Side-chain changes in a minibinder against an Agromyces nuclear transport factor 2 family protein

The target is a nuclear transport factor 2 family protein from Agromyces, or possibly one domain of it.

Target sequence: MNRNSTTSEHPVVAKAMEAMAAHDARSLAALFADLGSVEDENERHIGARAIRRWFAATPPIEHELLREYAFGPEVELVARAHGDYPQSPLSFRYRFTIDGERIRTLRISLL

Starting binder sequence: SAEPPEVTFRIVGPPKNLKERIEAVREMIEFMEKALKQGPSPETREQLRRARAELAELLEEARAQ

Structure prediction before any mutation:
């Protein structure tokens, strides 16, 4: 069992982190609201098909969750990302905006 | 409740050294400042005051090393 996969106390965010850890683009995209979006590297990916395409093209990354912040519909994670890329590991901020039981937006940025 | 929700924080990977503790407190401050832009909260304002005091103490400790 991998304790480095400790997850969010917010259910839909926890499911998103689980889907990312499994590199499961379909499960990840299914967590988003209609026309929900991911913003990564200054590009926005809107809707389930675009989100699946975006994530499928992302290399597998192992996350070490460090901190979680929440306010109203906002959940922010800070995680150290380990992967096969030149600057690994880097710390990233994952900013979720929650809409009911779905994710409206996810914004990913480098710390 | 009719009041805005309070900011919550959870530390999953505890800071391993003074630098990481400072980083975490700075992040908390930034998040609380963002939340206060969304609306007033006496509870969040008090948390922010405490976090700023903690940051000041941590920065003093860092200078002593």

All structures are computed, as is every judgment of whether a change strengthens, weakens or maintains binding; nothing here is measured.

Trial 1. G13E changes a binder loop glycine whose backbone hydrogen-bonds to that of target L66. Judged against the starting design, the variant's predicted hold is neither firmer nor looser. The glutamate keeps the backbone bond and packs against L66, but lies near the negative charge of target E64, so added contact and repulsion may cancel. The starting design remains the current lead.

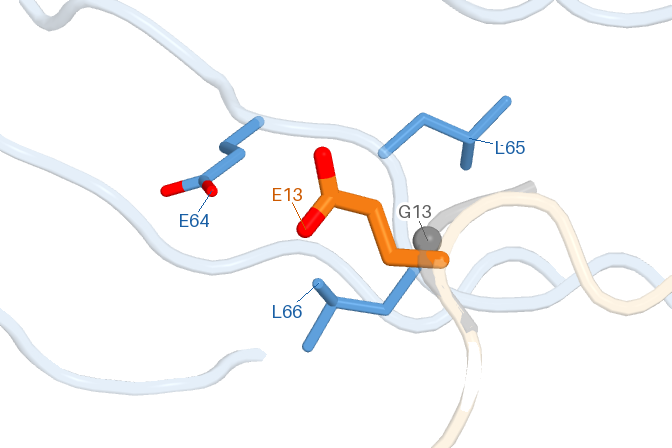
G13E beside target E64, L65 and L66, with the old side chain in gray, the new one in orange and target residues in blue. These views use one predicted model apiece and draw its polar contacts as dashes; the text follows the consensus of the predictions, so the two can differ.

Trial 2. A24V enlarges an alanine in the binder's first helix that rests against target R67. Predicted binding is improved. Valine keeps this contact, and binder I11 now also meets R67, while binder E20 loses its salt bridge to target R80. A slightly larger nonpolar group probably fits more snugly along the hydrocarbon part of the arginine. A24V is carried forward.

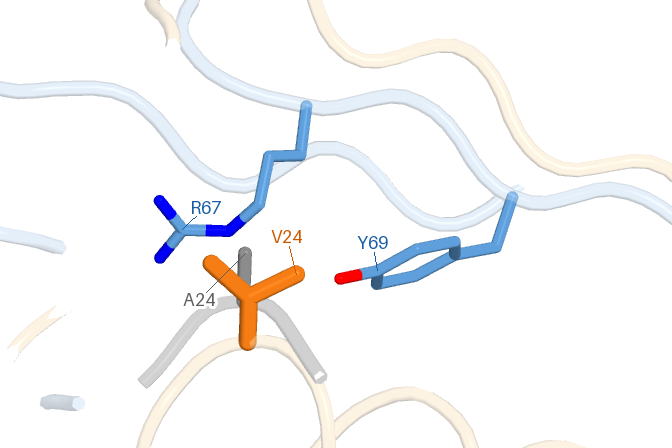
A24V with target R67 and Y69.

Trial 3. K37A removes a lysine from the first helix that has no persistent contact with the target. In the prediction, the binder performs like the current lead. Alanine makes no lasting contact either, suggesting that this side chain contributes little to the interface. The change is not kept.

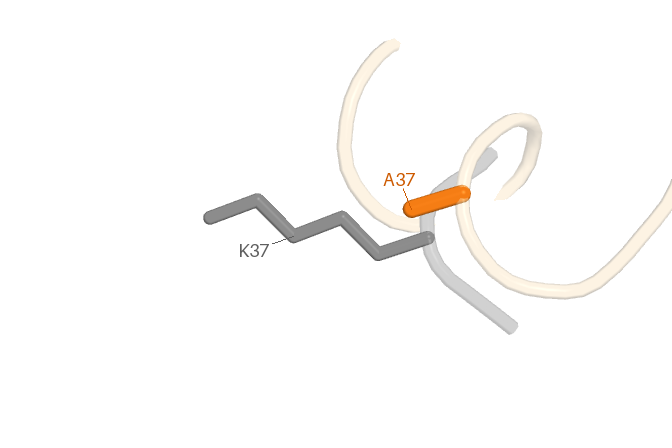
K37A, with no target residue near enough to show.

Trial 4. A35L lengthens an alanine in the first helix that lies against target F71. Applied to the current lead, it strongly disfavors predicted binding. The variant has no reliable bound arrangement, so its contacts cannot be described. Leucine usually suits an aromatic neighbor, but the space beside this ring may accommodate little more than a methyl group. Alanine stays.

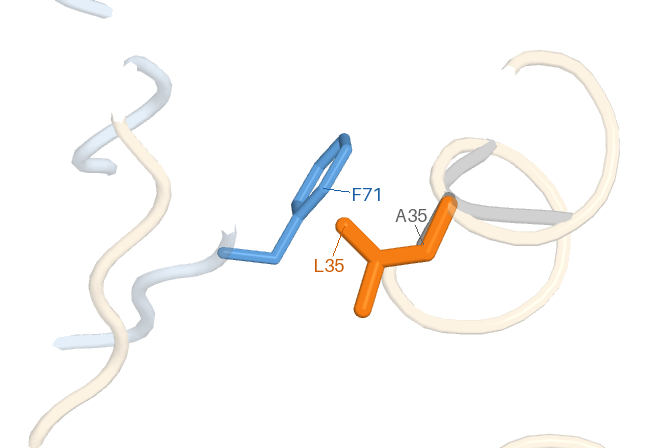
A35L beside target F71, with the variant superimposed on the earlier design's pose.

Trial 5. E6S replaces a glutamate in the binder's N-terminal loop that only grazes target A70, F71 and G72. The variant's modelled hold is firmer than that of the current lead. Serine is similarly peripheral, brushing A70 and F71, and the contacts do not explain the gain. Shedding a negative charge near several acidic target residues is one possibility. E6S joins A24V in the current lead.

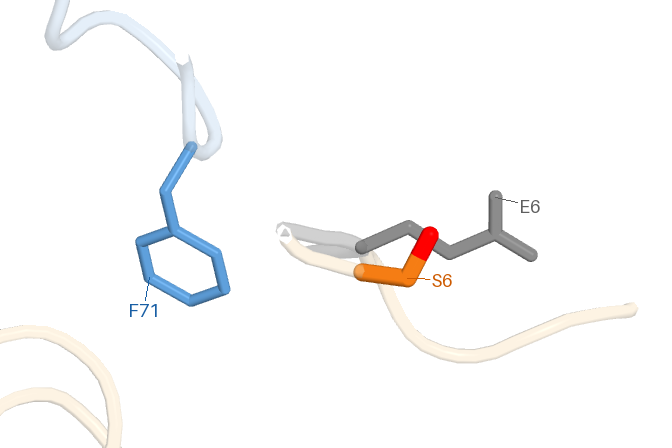
E6S with target F71.

Trial 6. Q38A shortens a glutamine in the first helix that packs against target F71. Binding is predicted to be preserved. Alanine still reaches the ring, which suggests that the useful contact lies close to the helix backbone and does not need the amide. The current lead keeps Q38.

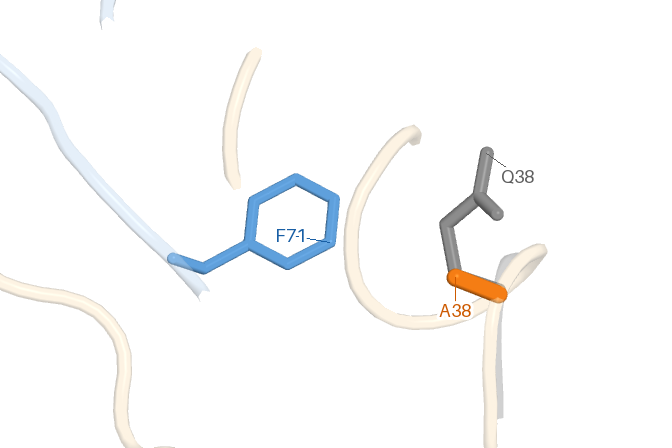
Q38A with target F71.

Trial 7. A35L is now made in the lead carrying E6S/A24V, where binder A35 still sits against target F71. By computation, the binder greatly underperforms the current lead. As in trial 4, no dependable complex emerges. The same result in both backgrounds supports the inference that leucine is too large for this site, and the change is discarded.

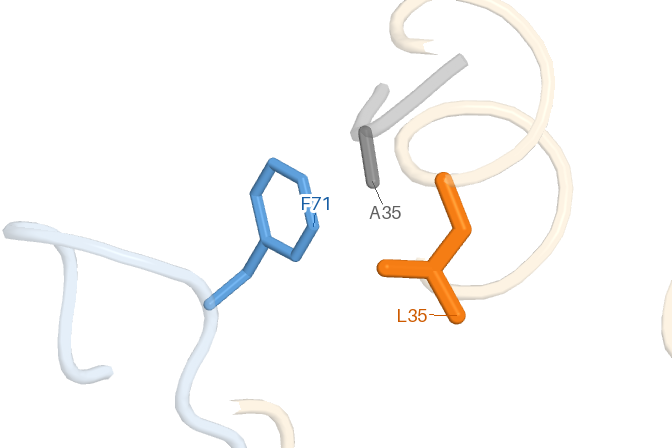
A35L with target F71.

Trial 8. E27D shortens a glutamate in the first helix that forms a salt bridge with target R67, hydrogen-bonds to target Y69 and packs against both. The change disfavors predicted binding. Aspartate pairs with R67 and also target R93, and still touches Y69, but the hydrogen bond to Y69 and the packing on R67 are gone. Negative charge alone thus seems insufficient, with glutamate's extra methylene providing the necessary reach. E27 is retained.

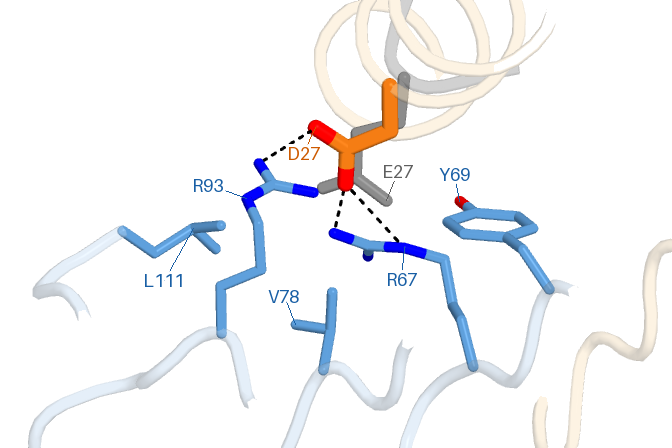
E27D among target R67, Y69, V78, R93 and L111.

Trial 9. R10G removes an arginine side chain from the binder's strand. This arginine forms salt bridges with target E9 and E68, packs against E9 and hydrogen-bonds to the backbone of target S5 and T7, while its own backbone pairs with E68. The variant's predicted hold is far looser, and it cannot be placed on the target with confidence. Glycine offers none of these side-chain interactions and tends to destabilize strands; either effect could contribute. R10 stays.

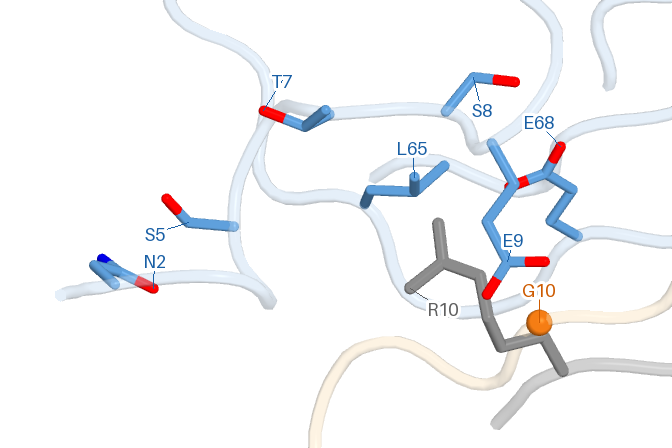
R10G with nearby target residues, including S5, T7, E9 and E68.

Trial 10. A35K puts a long, positively charged side chain in place of the helix alanine that contacts target F71. Predicted binding is severely impaired. No trustworthy bound structure results. Lysine and leucine differ in polarity but both are much larger than alanine, so crowding is the simplest explanation for both results. The current lead is unchanged.

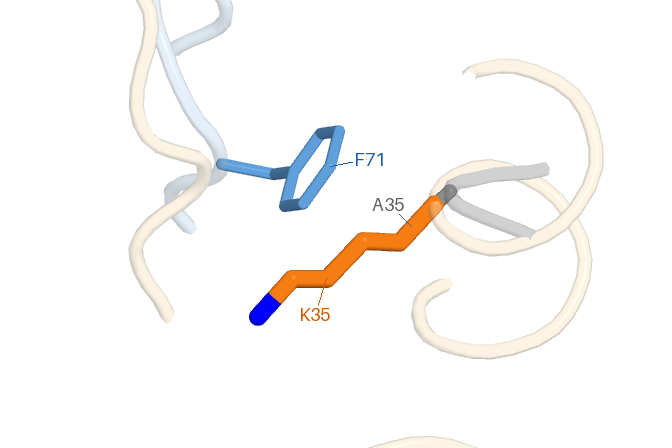
A35K beside target F71, with the variant overlaid on the earlier design's pose.

Trial 11. V24Y introduces an aromatic ring at the helix position where valine packs against target R67. The binder is predicted to underperform the current lead by a wide margin. Tyrosine packs against R67 and even hydrogen-bonds to it, so the contacts alone do not account for the loss. Taken with trial 2, the result suggests a limited space that valine fills better than alanine and tyrosine overfills. V24 is kept.

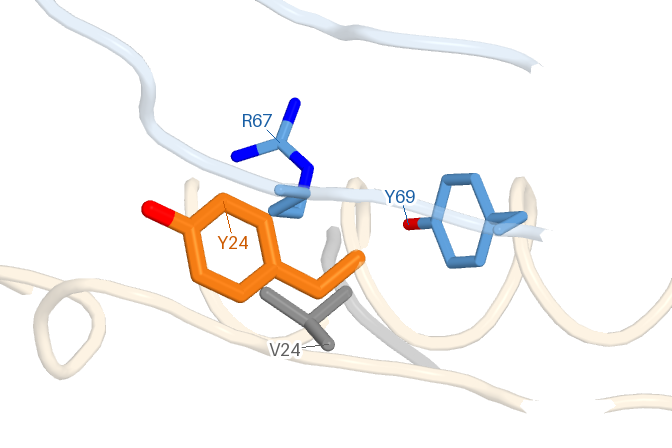
V24Y with target R67 and Y69.

Trial 12. V12T alters the loop residue just after the binder's strand, where valine packs against target L65 and L66 and makes a backbone hydrogen bond with L66. Applied to the current lead, the change disfavors modelled binding. Threonine preserves that bond and hydrogen-bonds to the backbone of both leucines, but loses the packing. Since the two side chains have similar shapes, nonpolar contact appears to be worth more here than added hydrogen bonding. V12 remains.

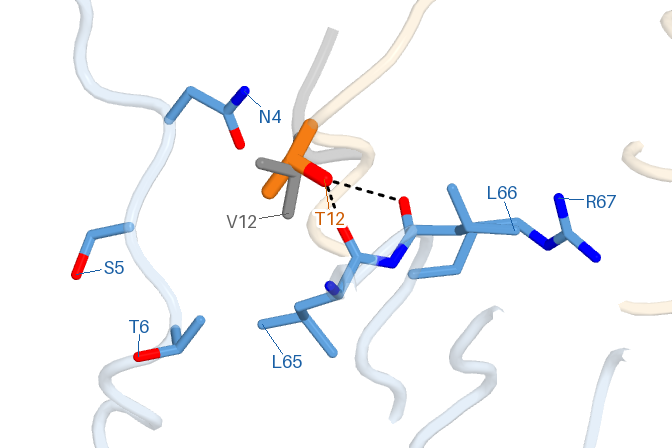
V12T with nearby target residues, including L65, L66 and R67.

Trial 13. G13E is made in the lead carrying E6S/A24V, in which this loop glycine has no persistent target contact. The variant's predicted hold is firmer. Glutamate restores the backbone bond to target L66, packs against that leucine and forms a salt bridge with target R80. Elsewhere, binder K16 comes near the like charge of R80, and binder E27 stops packing on target R67. The difference from trial 1 may be that the glutamate now finds an opposite charge, R80 having lost binder E20 as its partner in trial 2. G13E is carried forward.

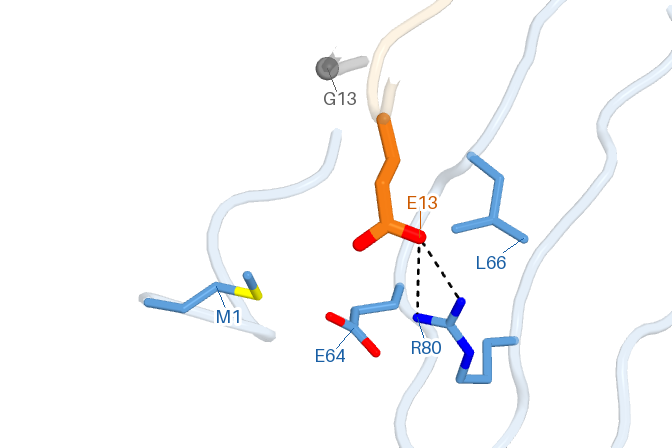
G13E with target M1, E64, L66 and R80.

Trial 14. E23Q neutralizes a glutamate in the first helix that makes no lasting contact with the target. Binding is computed to be improved. Glutamine only brushes target L111, but binder E30 regains the salt bridge to target R93 that it had in the starting design. The benefit may therefore be indirect, with one less negative charge on the helix letting E30 pair more readily. The current lead now carries E6S/G13E/E23Q/A24V.

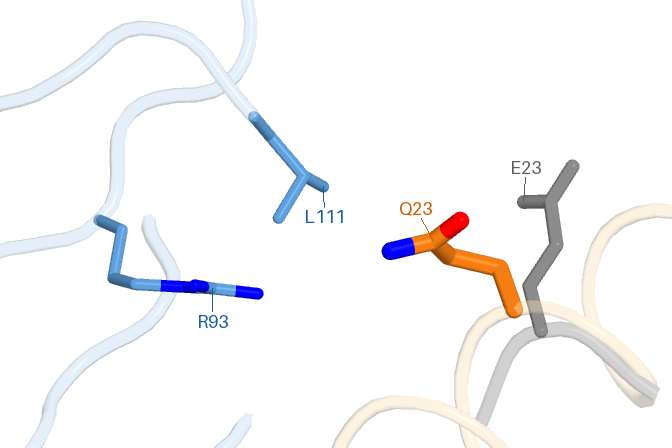
E23Q with target R93 and L111.

Trial 15. E27K reverses the charge of the helix glutamate that pairs with target R67 and both hydrogen-bonds to and packs against target Y69. In the model, the binder underperforms the current lead. Lysine still touches Y69 and finds a salt bridge with target E76, but lies near the positive charge of target R93, which loses its bridge to binder E30. Like aspartate, it gives up the hydrogen bond to Y69, and it also forfeits the pairing with R67. The site appears to need both glutamate's length and its charge, and E27 stays.

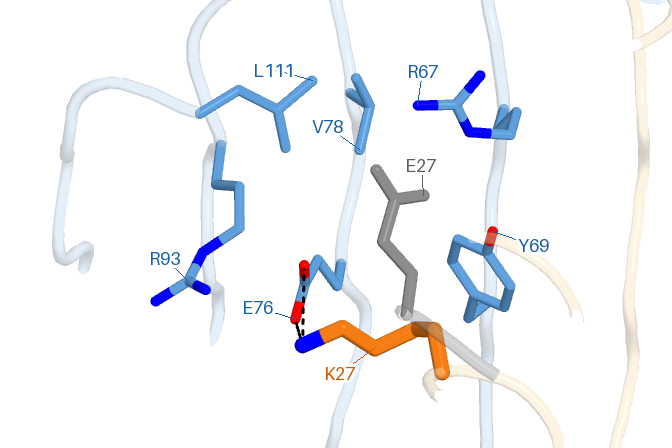
E27K among target R67, Y69, E76, V78, R93 and L111.

Trial 16. E46A removes a glutamate from the binder's second helix that has no stable contact with the target. The change is predicted to be binding-neutral. Alanine also stays clear of the target, consistent with a position outside the interface. The change is not adopted.

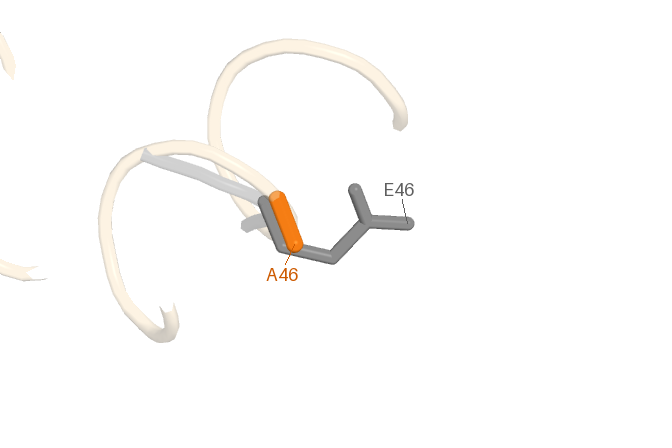
E46A, with no target residue close enough to draw.

Trial 17. M28F replaces a methionine in the first helix that packs against target Y69. Judged against the current lead, the variant's modelled hold is much looser. Phenylalanine still meets Y69, but binder I11 loses its contact with target R67, and binder E13 comes near the like charge of target E64. The rigid ring may displace its neighbors where flexible methionine can adapt. M28 is retained.

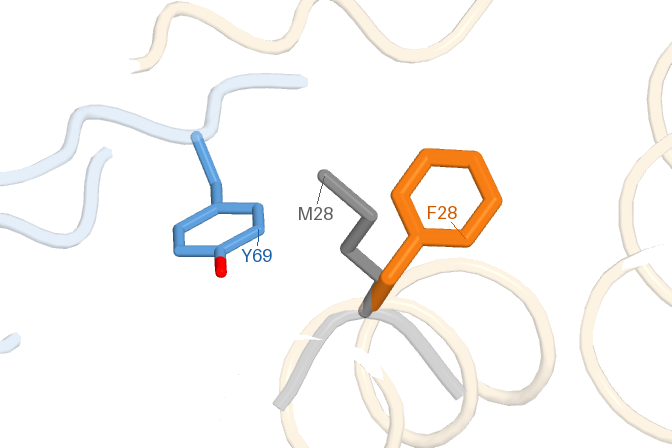
M28F with target Y69.

Trial 18. V7Q places a longer, polar side chain in the binder's N-terminal loop, where valine packs against target F71. Predicted binding is greatly impaired. Glutamine still contacts the ring, but the binder shifts its position on the target. A compact nonpolar group at this site probably helps seat the binder, and the change is not kept.

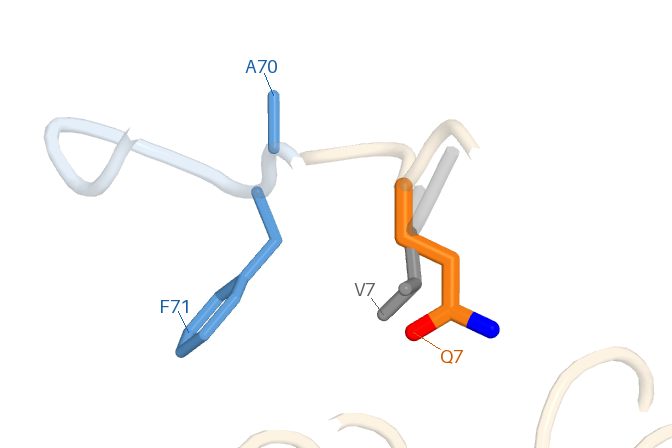
V7Q with target A70 and F71.

The best design overall is the lead from trial 14, E6S/G13E/E23Q/A24V. Its predicted binding is far better than that of the starting design, and its interface is modelled with confidence.

Final binder sequence: SAEPPSVTFRIVEPPKNLKERIQVVREMIEFMEKALKQGPSPETREQLRRARAELAELLEEARAQ

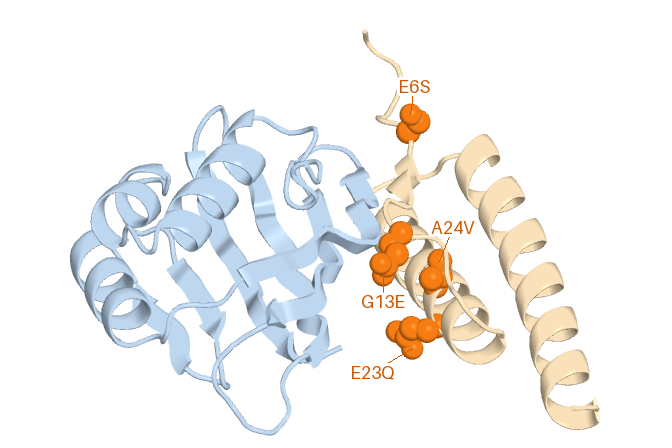
The whole final complex, with the target in pale blue, the binder in pale orange and the side chains that differ from the start as orange spheres.

The predictions favor a binder that pairs with the exposed edge of a target strand and covers the adjacent side chains with a helix. Binder T8, R10, V12 and E13 make backbone hydrogen bonds to target A70, E68 and L66. Nonpolar packing accompanies this pairing: binder V7 and A35 meet target F71, binder F9 and M28 meet target Y69, and binder F31 reaches both rings. Binder V12 covers target L65 and L66, while binder I11 and V24 lie against target R67. Among the residues tried, the favored ones are valine at binder positions 7, 12 and 24, flexible methionine at 28 and small alanine at 35.

The favored charges complement their local partners: arginine at binder position 10 for target E9 and E68, and glutamates at binder positions 13, 27 and 30 for target R80, R67 and R93, respectively. Position 27 also appears to need the reach to hydrogen-bond to target Y69, and the benefit at 13 depends on the surrounding design. At the margins, neutral serine at 6 and glutamine at 23 are preferred to glutamate, while alanine at 37, 38 or 46 makes little predicted difference. The changes to avoid are larger side chains at 35, aromatic rings at 24 or 28, polar replacements at 7 or 12, glycine at 10, and shortening or charge reversal at 27.